# A nanobody against a Chitinimonas Hpt domain-containing protein

A tryptophan, with its broad ring and hydrogen-bonding nitrogen, was the landmark of this site on an Hpt domain-containing protein from Chitinimonas. It sat near the end of a helix, followed by a short loop and another helix bearing several arginines.

Target sequence, possibly one domain of the protein: MMDLHGNTTEFQERLLATFWREAQGHIDAMTPLLAWLEPAASGDNQVRALERLFREAHGLKGAAQVVDRPEIAAQSRQLERLVMSVRQCEQPITSAQAAALIDAVAATQHAVLRDKQG

Starting nanobody, 125 residues: EVQLVESGGGLVQPGGSLRLSCAASGVISSSADAGWFRQAPGKGREFVATHLRSDGSVRTNYADSVKGRFTISRDNAGNSVYLQMNSLRAEDTAVYYCLFMQPSPSDPGDIDLYWGQGTQVTVSS

The two are predicted to dock like this:
């Protein structure tokens, strides 16, 4: 029965370290996609960028839920829902939609960076 | 595999100009899109400009903070992208990264993104 409490602590530390690495990967992957979300960028690559942004938000939401990080999960969910609504229109995104996506990505990235610090 | 190399960075006074270049050393699709991003110390990467070719025409887009001062352009072959930066300001100090974006050959619903290693731009008196 030696070190059972210590083994639990080590497991939690590994889980969090894995989460921060994965979360950093998600938010880093979001930044380049923003360039293709402007109305002027309409086309097949914009569709691909929206699909990728959805996947990154969805993955971050799931990971944050596993490690009980509710602010990150909430921001990721808001971003995920906004991306889905834009995808469903099947029209070039508007300037208002682009601004909202940019703001939602920034909020998600800030939530990860703030939580990671402390 | 595709590698991107940025050049043209350096130290410049406020109000000065620089021209950044980015060359791809691999196969880039003729329909690939290109762009420039930047990262100031302690901040995340920020969109600067895009040069889009994927729909068969050329379209450009700029971040509001650089519109009217920066111009993105591309060579005819499409393997090089440029950023002409005029009227530079201290807040333009950052590492500048180019990127290319194209459909993934193995998964057409996905994208391949290629980043350069970055070139430093410092705007200081």
């Amino acid at each position: 029965m030696m070190d059972l409490h210590g083994n639990t602590t080590e497991f939690q530390e590994r889980l969090l370290a894995t989460f921060w690495r994965e979360a950093q990967g998600h938010i880093d992957a979001m930044t380049p996609l923003l360039a293709w979300l402007e109305p002027a960028a309409s086309g097949d690559n914009q569709v691909r960028a929206l699909e990728r942004l959805f996947r990154e938000a969805h993955g971050l939401k799931g990971a944050a839920q596993v490690v009980d990080r509710p602010e990150i999960a909430a921001q990721s969910r808001q971003l995920e829902r906004l991306v889905m609504s834009v995808r469903q229109c099947e029209q070039p995104i508007t300037s208002a939609q682009a601004a909202a996506l940019i703001d939602a990505v920034a909020a998600t990235q800030h939530a990860v960076l703030r939580d990671k610090q402390g | 595999e595709v590698q991107l190399v940025e050049s043209g960075g350096g130290l410049v006074q406020p109000g000065g100009s620089l021209r950044l270049s980015c060359a791809a050393s691999g196969v880039i699709s003729s329909s690939a899109d290109a762009g420039w991003f930047r990262q100031a110390p302690g901040k995340g990467r920020e969109f600067v400009a895009t040069h889009l070719r994927s729909d068969g025409s050329v379209r450009t887009n700029y971040a509001d903070s650089v519109k009217g001062r920066f111009t993105i352009s591309r060579d005819n072959a499409g393997n090089s992208v440029y950023l002409q930066m005029n009227s530079l300001r201290a807040e333009d100090t950052a590492v500048y990264y180019c990127l290319f974006m194209q459909p993934s050959p193995s998964d057409p619903g996905d994208i391949d993104l290629y980043w350069g290693q970055g070139t430093q731009v410092t705007v200081s008196s």

All structures and binding effects described here were computed, and none should be taken as an experimental finding. Residues are numbered sequentially along each chain, without an antibody numbering scheme.

In the starting model, the binder's three variable loops, CDR1, CDR2 and CDR3, all met target Trp36, while its framework lay against target Thr31, Pro32 and Ala35. Each round tested a mutation on the working design, meaning the best design up to that point.

## CDR3 against target Trp36 and Arg48

Round 1 tried M101F in CDR3, where the methionine rested against target Trp36 and Ala49. Under M101F, predicted binding to the target was worse, and the starting design was retained. The variant could not be placed confidently on the target. A rigid phenyl ring may have fitted poorly where a flexible chain could bend around the tryptophan.

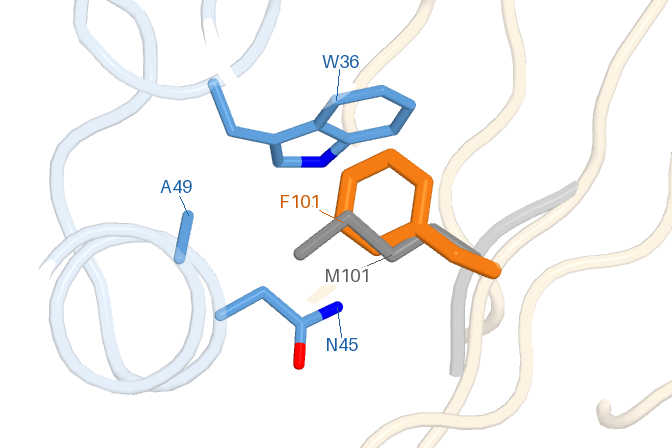
M101F laid onto the earlier pose, with the old side chain gray, the new one orange, and target Trp36, Asn45 and Ala49 blue. Throughout, dashed lines are the polar contacts of just the one model drawn; the discussion ignores those that don't recur across predictions.

Round 2 made I111T, changing a CDR3 isoleucine that leaned on target Arg48. The computed verdict was an impaired binder, so the mutation was dropped. No reliable bound arrangement emerged. Arginine has a hydrocarbon stem beneath its charged tip, and the smaller, more polar threonine probably covered it less well.

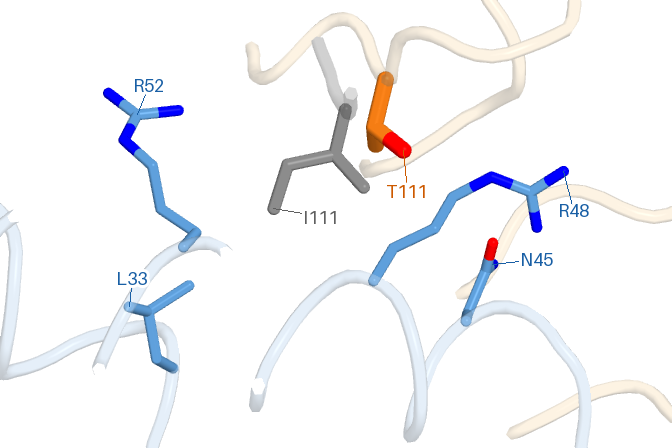
I111T laid onto the earlier pose, beside target Leu33, Asn45, Arg48 and Arg52.

Round 3 introduced P108E at a CDR3 proline whose backbone hydrogen-bonded to target Arg48. Put simply, P108E was predicted to make the binder stick less tightly, and proline stayed. The new contacts were uncertain. Although glutamate can pair with arginine, proline's rigidity may have mattered more by holding the backbone in position.

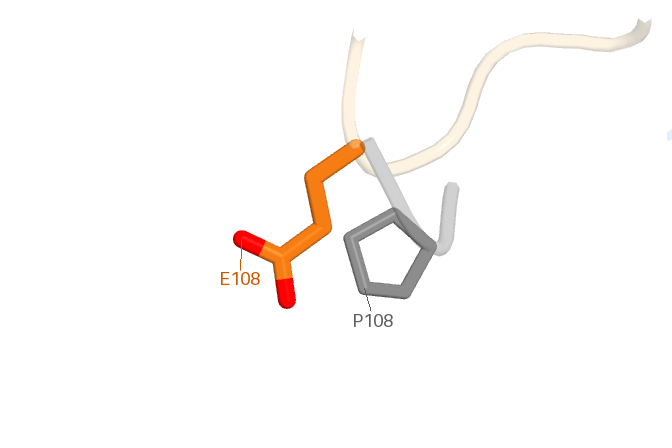
P108E, with no target residue near enough to be drawn.

Round 4 tested M101G, removing the CDR3 side chain that touched target Trp36 and Ala49. With M101G, modelled binding was better, and this became the working design. Glycine only grazed target Trp36 and Asn45, but its surroundings shifted. Binder Ile111 and Leu113 gained contact with Trp36 as binder Thr50 and Leu52 lost it, and binder Phe37 reached target Leu34. Taken with the phenylalanine result, this suggested that bulk at position 101 kept other CDR3 residues from settling against the tryptophan.

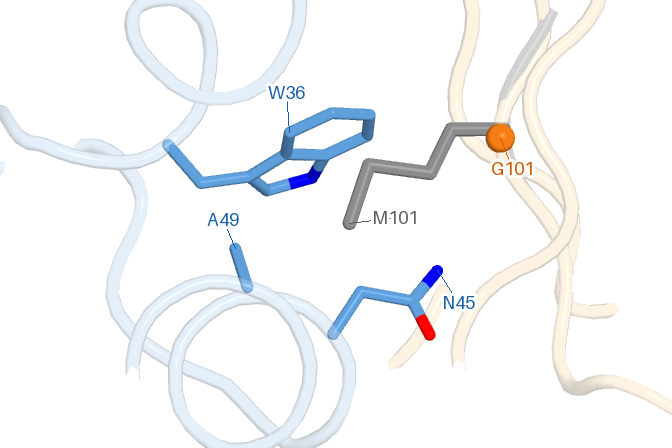
M101G with target Trp36, Asn45 and Ala49.

## CDR2 beside the target loop

Round 5 made D55V in CDR2, where the aspartate lay near the like charge of target Asp44. The prediction was a weaker binder, and the mutation was set aside. Valine touched target Ala41, but binder Arg59 lost its hydrogen bonds to target Ser42, and binder Phe37 left target Leu34. Those losses may have outweighed any relief from charge repulsion.

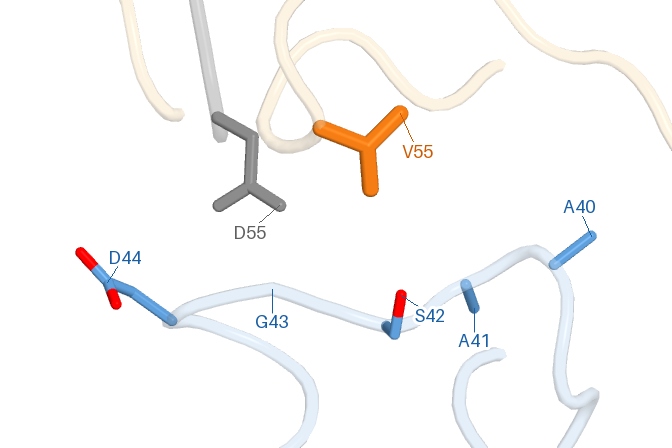
D55V beside the target loop from Ala40 to Asp44.

## CDR3 across the target helices

Round 6 tried L113R at a CDR3 leucine nestled against target Pro32 and Trp36. L113R was expected to make the binder hold far less tightly, so leucine was retained. The model found no convincing placement for the variant. A long, charged side chain was probably ill suited to these largely nonpolar rings.

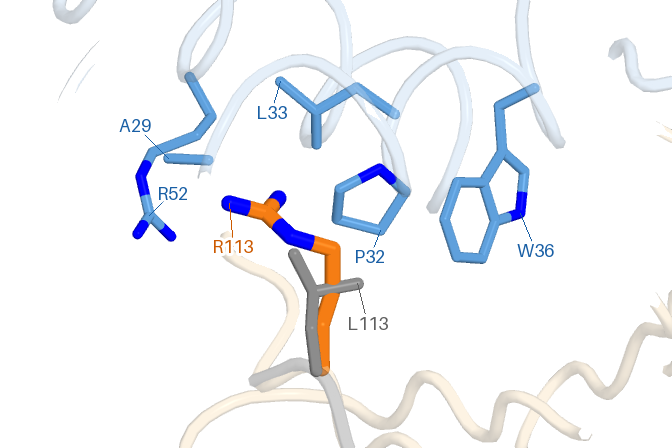
L113R laid onto the earlier pose, with target Pro32, Leu33, Trp36 and Arg52.

Round 7 introduced L99Q, altering another CDR3 leucine in contact with target Pro32 and Trp36. Under L99Q, predicted binding was far worse, and the working design stood. The complex was too uncertain to read contacts from. Glutamine's amide is costly to bury without hydrogen-bond partners, which may explain why it could not replace leucine.

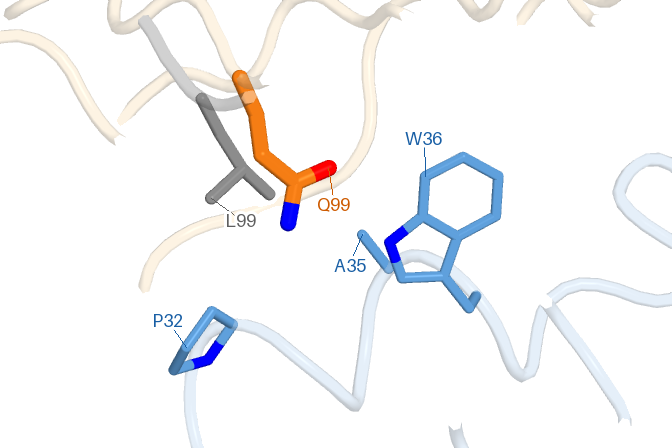
L99Q with target Pro32, Ala35 and Trp36.

Round 8 made D110T in CDR3, where the aspartate formed salt bridges with target Arg52 and Arg55. The computed verdict was a severely impaired binder, which was discarded. Its position on the target was unresolved. Threonine can hydrogen-bond but carries no charge, so the likely cost was the attraction to the arginines.

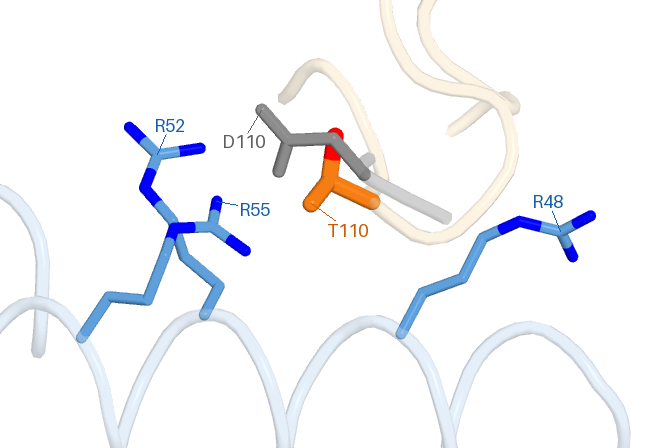
D110T laid onto the earlier pose, facing target Arg48, Arg52 and Arg55.

Round 9 tested L113M, returning to the binder leucine on target Pro32 and Trp36. In short, L113M was predicted to loosen binding greatly, and it was not kept. No dependable pose was obtained. Since methionine is also nonpolar, charge could not explain both results at this position, and leucine's branched shape seemed to matter.

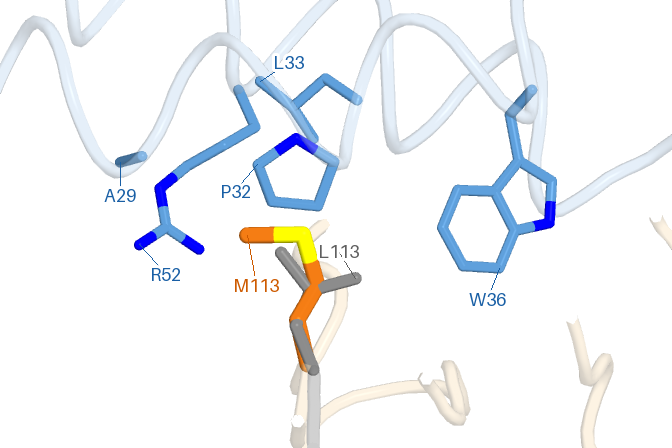
L113M with target Ala29, Pro32, Leu33, Trp36 and Arg52.

Round 10 tried L99V at the other binder leucine touching target Pro32 and Trp36. With L99V, modelled binding was much worse, and Leu99 remained. The variant's contacts could not be assigned with confidence. Valine is shorter and branches closer to the backbone, so it may have fallen short of the rings. Together with glutamine, it implied a need for both reach and nonpolar character.

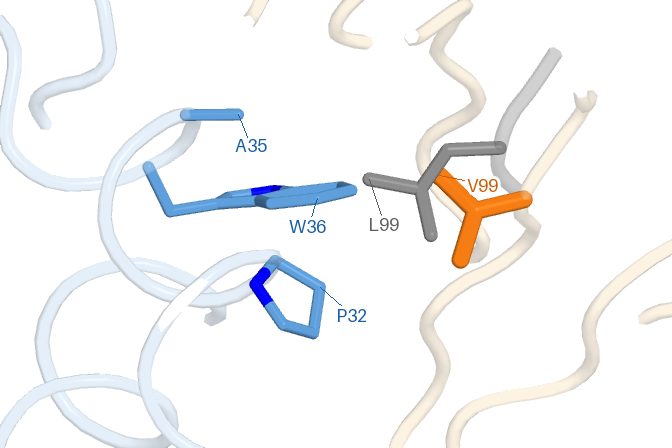
L99V with target Pro32, Ala35 and Trp36.

Round 11 introduced G109D at a CDR3 glycine that only brushed target Arg48 and Glu51. The prediction was a far poorer binder, so glycine stayed. There was no trustworthy complex to explain why. The loop may have needed backbone angles that glycine adopts easily, or the added charge may have been repelled by target Glu51.

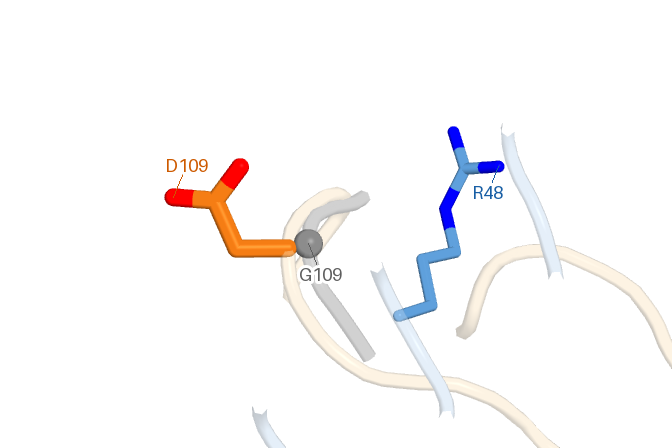
G109D beside target Arg48.

## The polar surroundings of target Trp36

Round 12 made L52R in CDR2, where the leucine lay against target Ala41. Put simply, L52R was predicted to make the binder stick more tightly, and it joined M101G in the working design. The new arginine rested on target Trp36 and Glu38, formed a salt bridge with Glu38, and hydrogen-bonded to the backbone of target Ser42.

Nearby, binder Arg59 gained contact with target Ala41 but gave up hydrogen bonds to the backbone of target Ala40 and Ser42, while binder Phe37 lost target Leu34. The new arginine's mix of packing and polar bonds apparently more than repaid these losses.

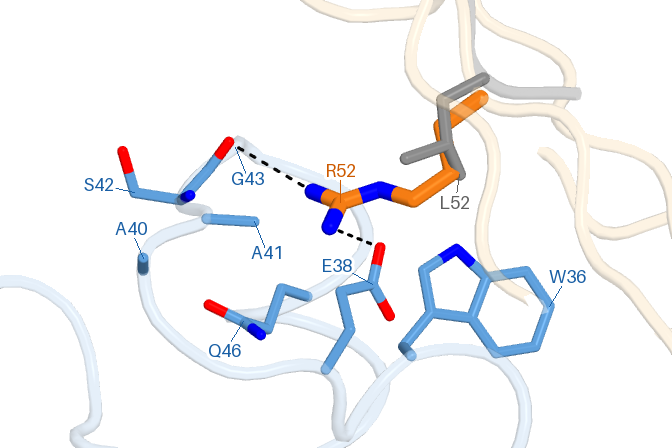
L52R with target Trp36, Glu38, Ala41 and Ser42.

Round 13 tested D110S at the CDR3 aspartate paired with the target's Arg52 and Arg55. Under D110S, computed binding was far worse, and aspartate was kept. The model could not settle on a bound arrangement. Serine lacks threonine's branch yet also fared badly, which pointed to the missing negative charge as their shared problem.

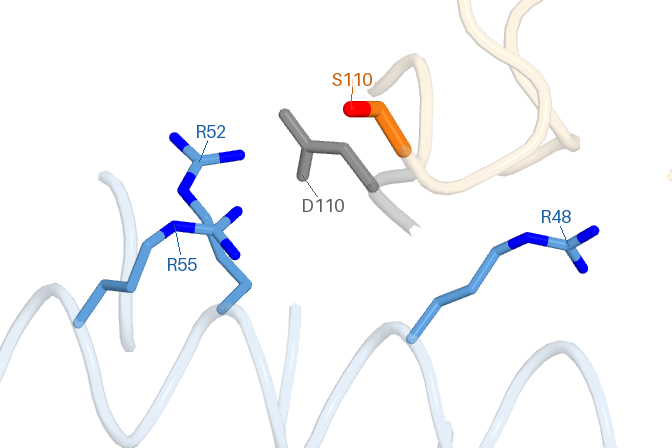
D110S facing target Arg48, Arg52 and Arg55.

Round 14 tried S54L at a CDR2 serine in marginal contact with target Asn45. The modelled verdict was an improved binder, and S54L was carried forward with M101G/L52R. Leucine only skimmed target Ser42 and Gly43, while binder Arg59 gained a hydrogen bond to the backbone of target Pro39. The leucine's own contacts did not explain the gain, though a small shift in CDR2 might have contributed.

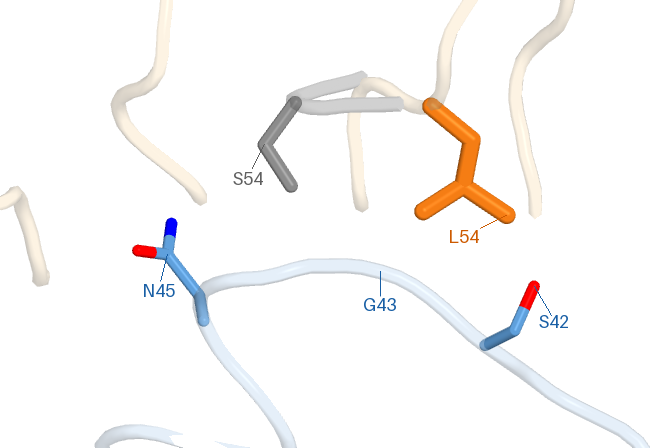
S54L with target Ser42, Gly43 and Asn45.

Round 15 introduced R52K at the binder arginine that touched target Trp36, paired with Glu38 and bonded to the Ser42 backbone. R52K was expected to make the binder hold less tightly, so arginine remained. Lysine preserved the Trp36 contact and the salt bridge, but bonded to the backbone of target Ala35 instead of Ser42. Binder Asn61 also gained a hydrogen bond to target Glu38, and binder Ile111 met target Arg52. Positive charge thus seemed only part of arginine's value, since its broad tip made a link to Ser42 that neither lysine nor leucine supplied.

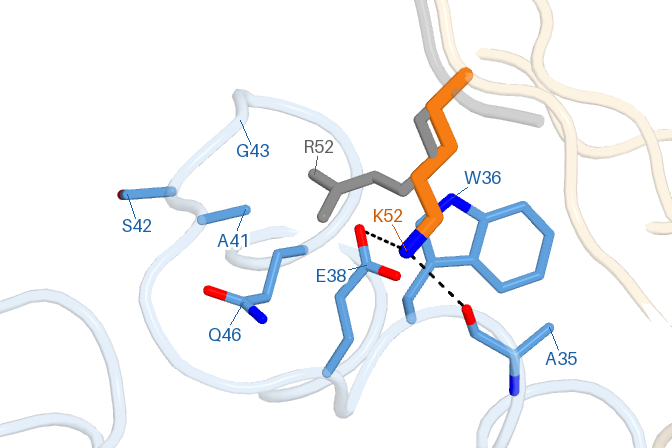
R52K with target Ala35, Trp36, Glu38 and Ser42.

Round 16 made Q102G at a CDR3 glutamine that scarcely reached target Asn45. With Q102G, predicted binding was far worse, and the mutation was rejected. The variant had no reliable placement, and so faint a contact did not account for the loss. A glycine directly after binder Gly101 may have left the loop too flexible.

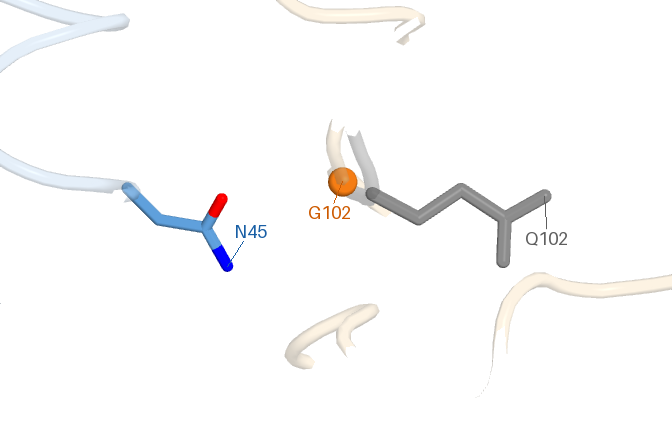
Q102G beside target Asn45.

## The whole interface

The best design overall carried L52R/S54L/M101G. It was predicted to bind far better than the starting nanobody, and its interface was modelled with confidence.

Final sequence: EVQLVESGGGLVQPGGSLRLSCAASGVISSSADAGWFRQAPGKGREFVATHRRLDGSVRTNYADSVKGRFTISRDNAGNSVYLQMNSLRAEDTAVYYCLFGQPSPSDPGDIDLYWGQGTQVTVSS

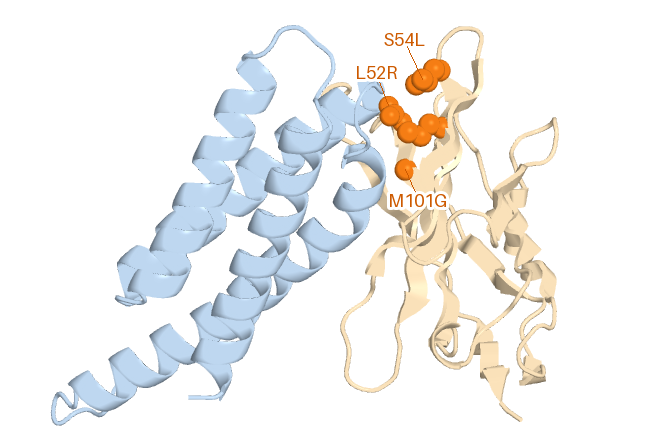
The whole final complex, with the target pale blue, the binder pale orange, and the side chains that differ from the start as orange spheres.

The predictions favored a closely fitted nonpolar surface over target Pro32 and Trp36. Binder Leu99 and Leu113 covered both rings, Ile111 spanned target Trp36 and Arg48, and glycine at binder position 101 seemed to leave them room. Framework Phe37, Phe47 and Trp115 extended this surface, and CDR1 Asp33 hydrogen-bonded to target Trp36 and Asn45, although these positions were never varied.

Around that core, the predictions favored complementary charges: aspartate at binder position 110 for target Arg52 and Arg55, and arginine at binder position 52 for target Glu38 and the nearby backbone. Leucine was preferred to serine at binder position 54, for less clear reasons.

The binder changes to avoid, on these predictions, were bulk at 101, polar or differently shaped replacements at 99 and 113, a smaller polar residue at 111, and loss of the charge at 110. Binder Asp55, Gln102, Pro108 and Gly109 also did better than the one replacement tried at each, suggesting that a side chain with little direct contact can still help shape a loop for this target.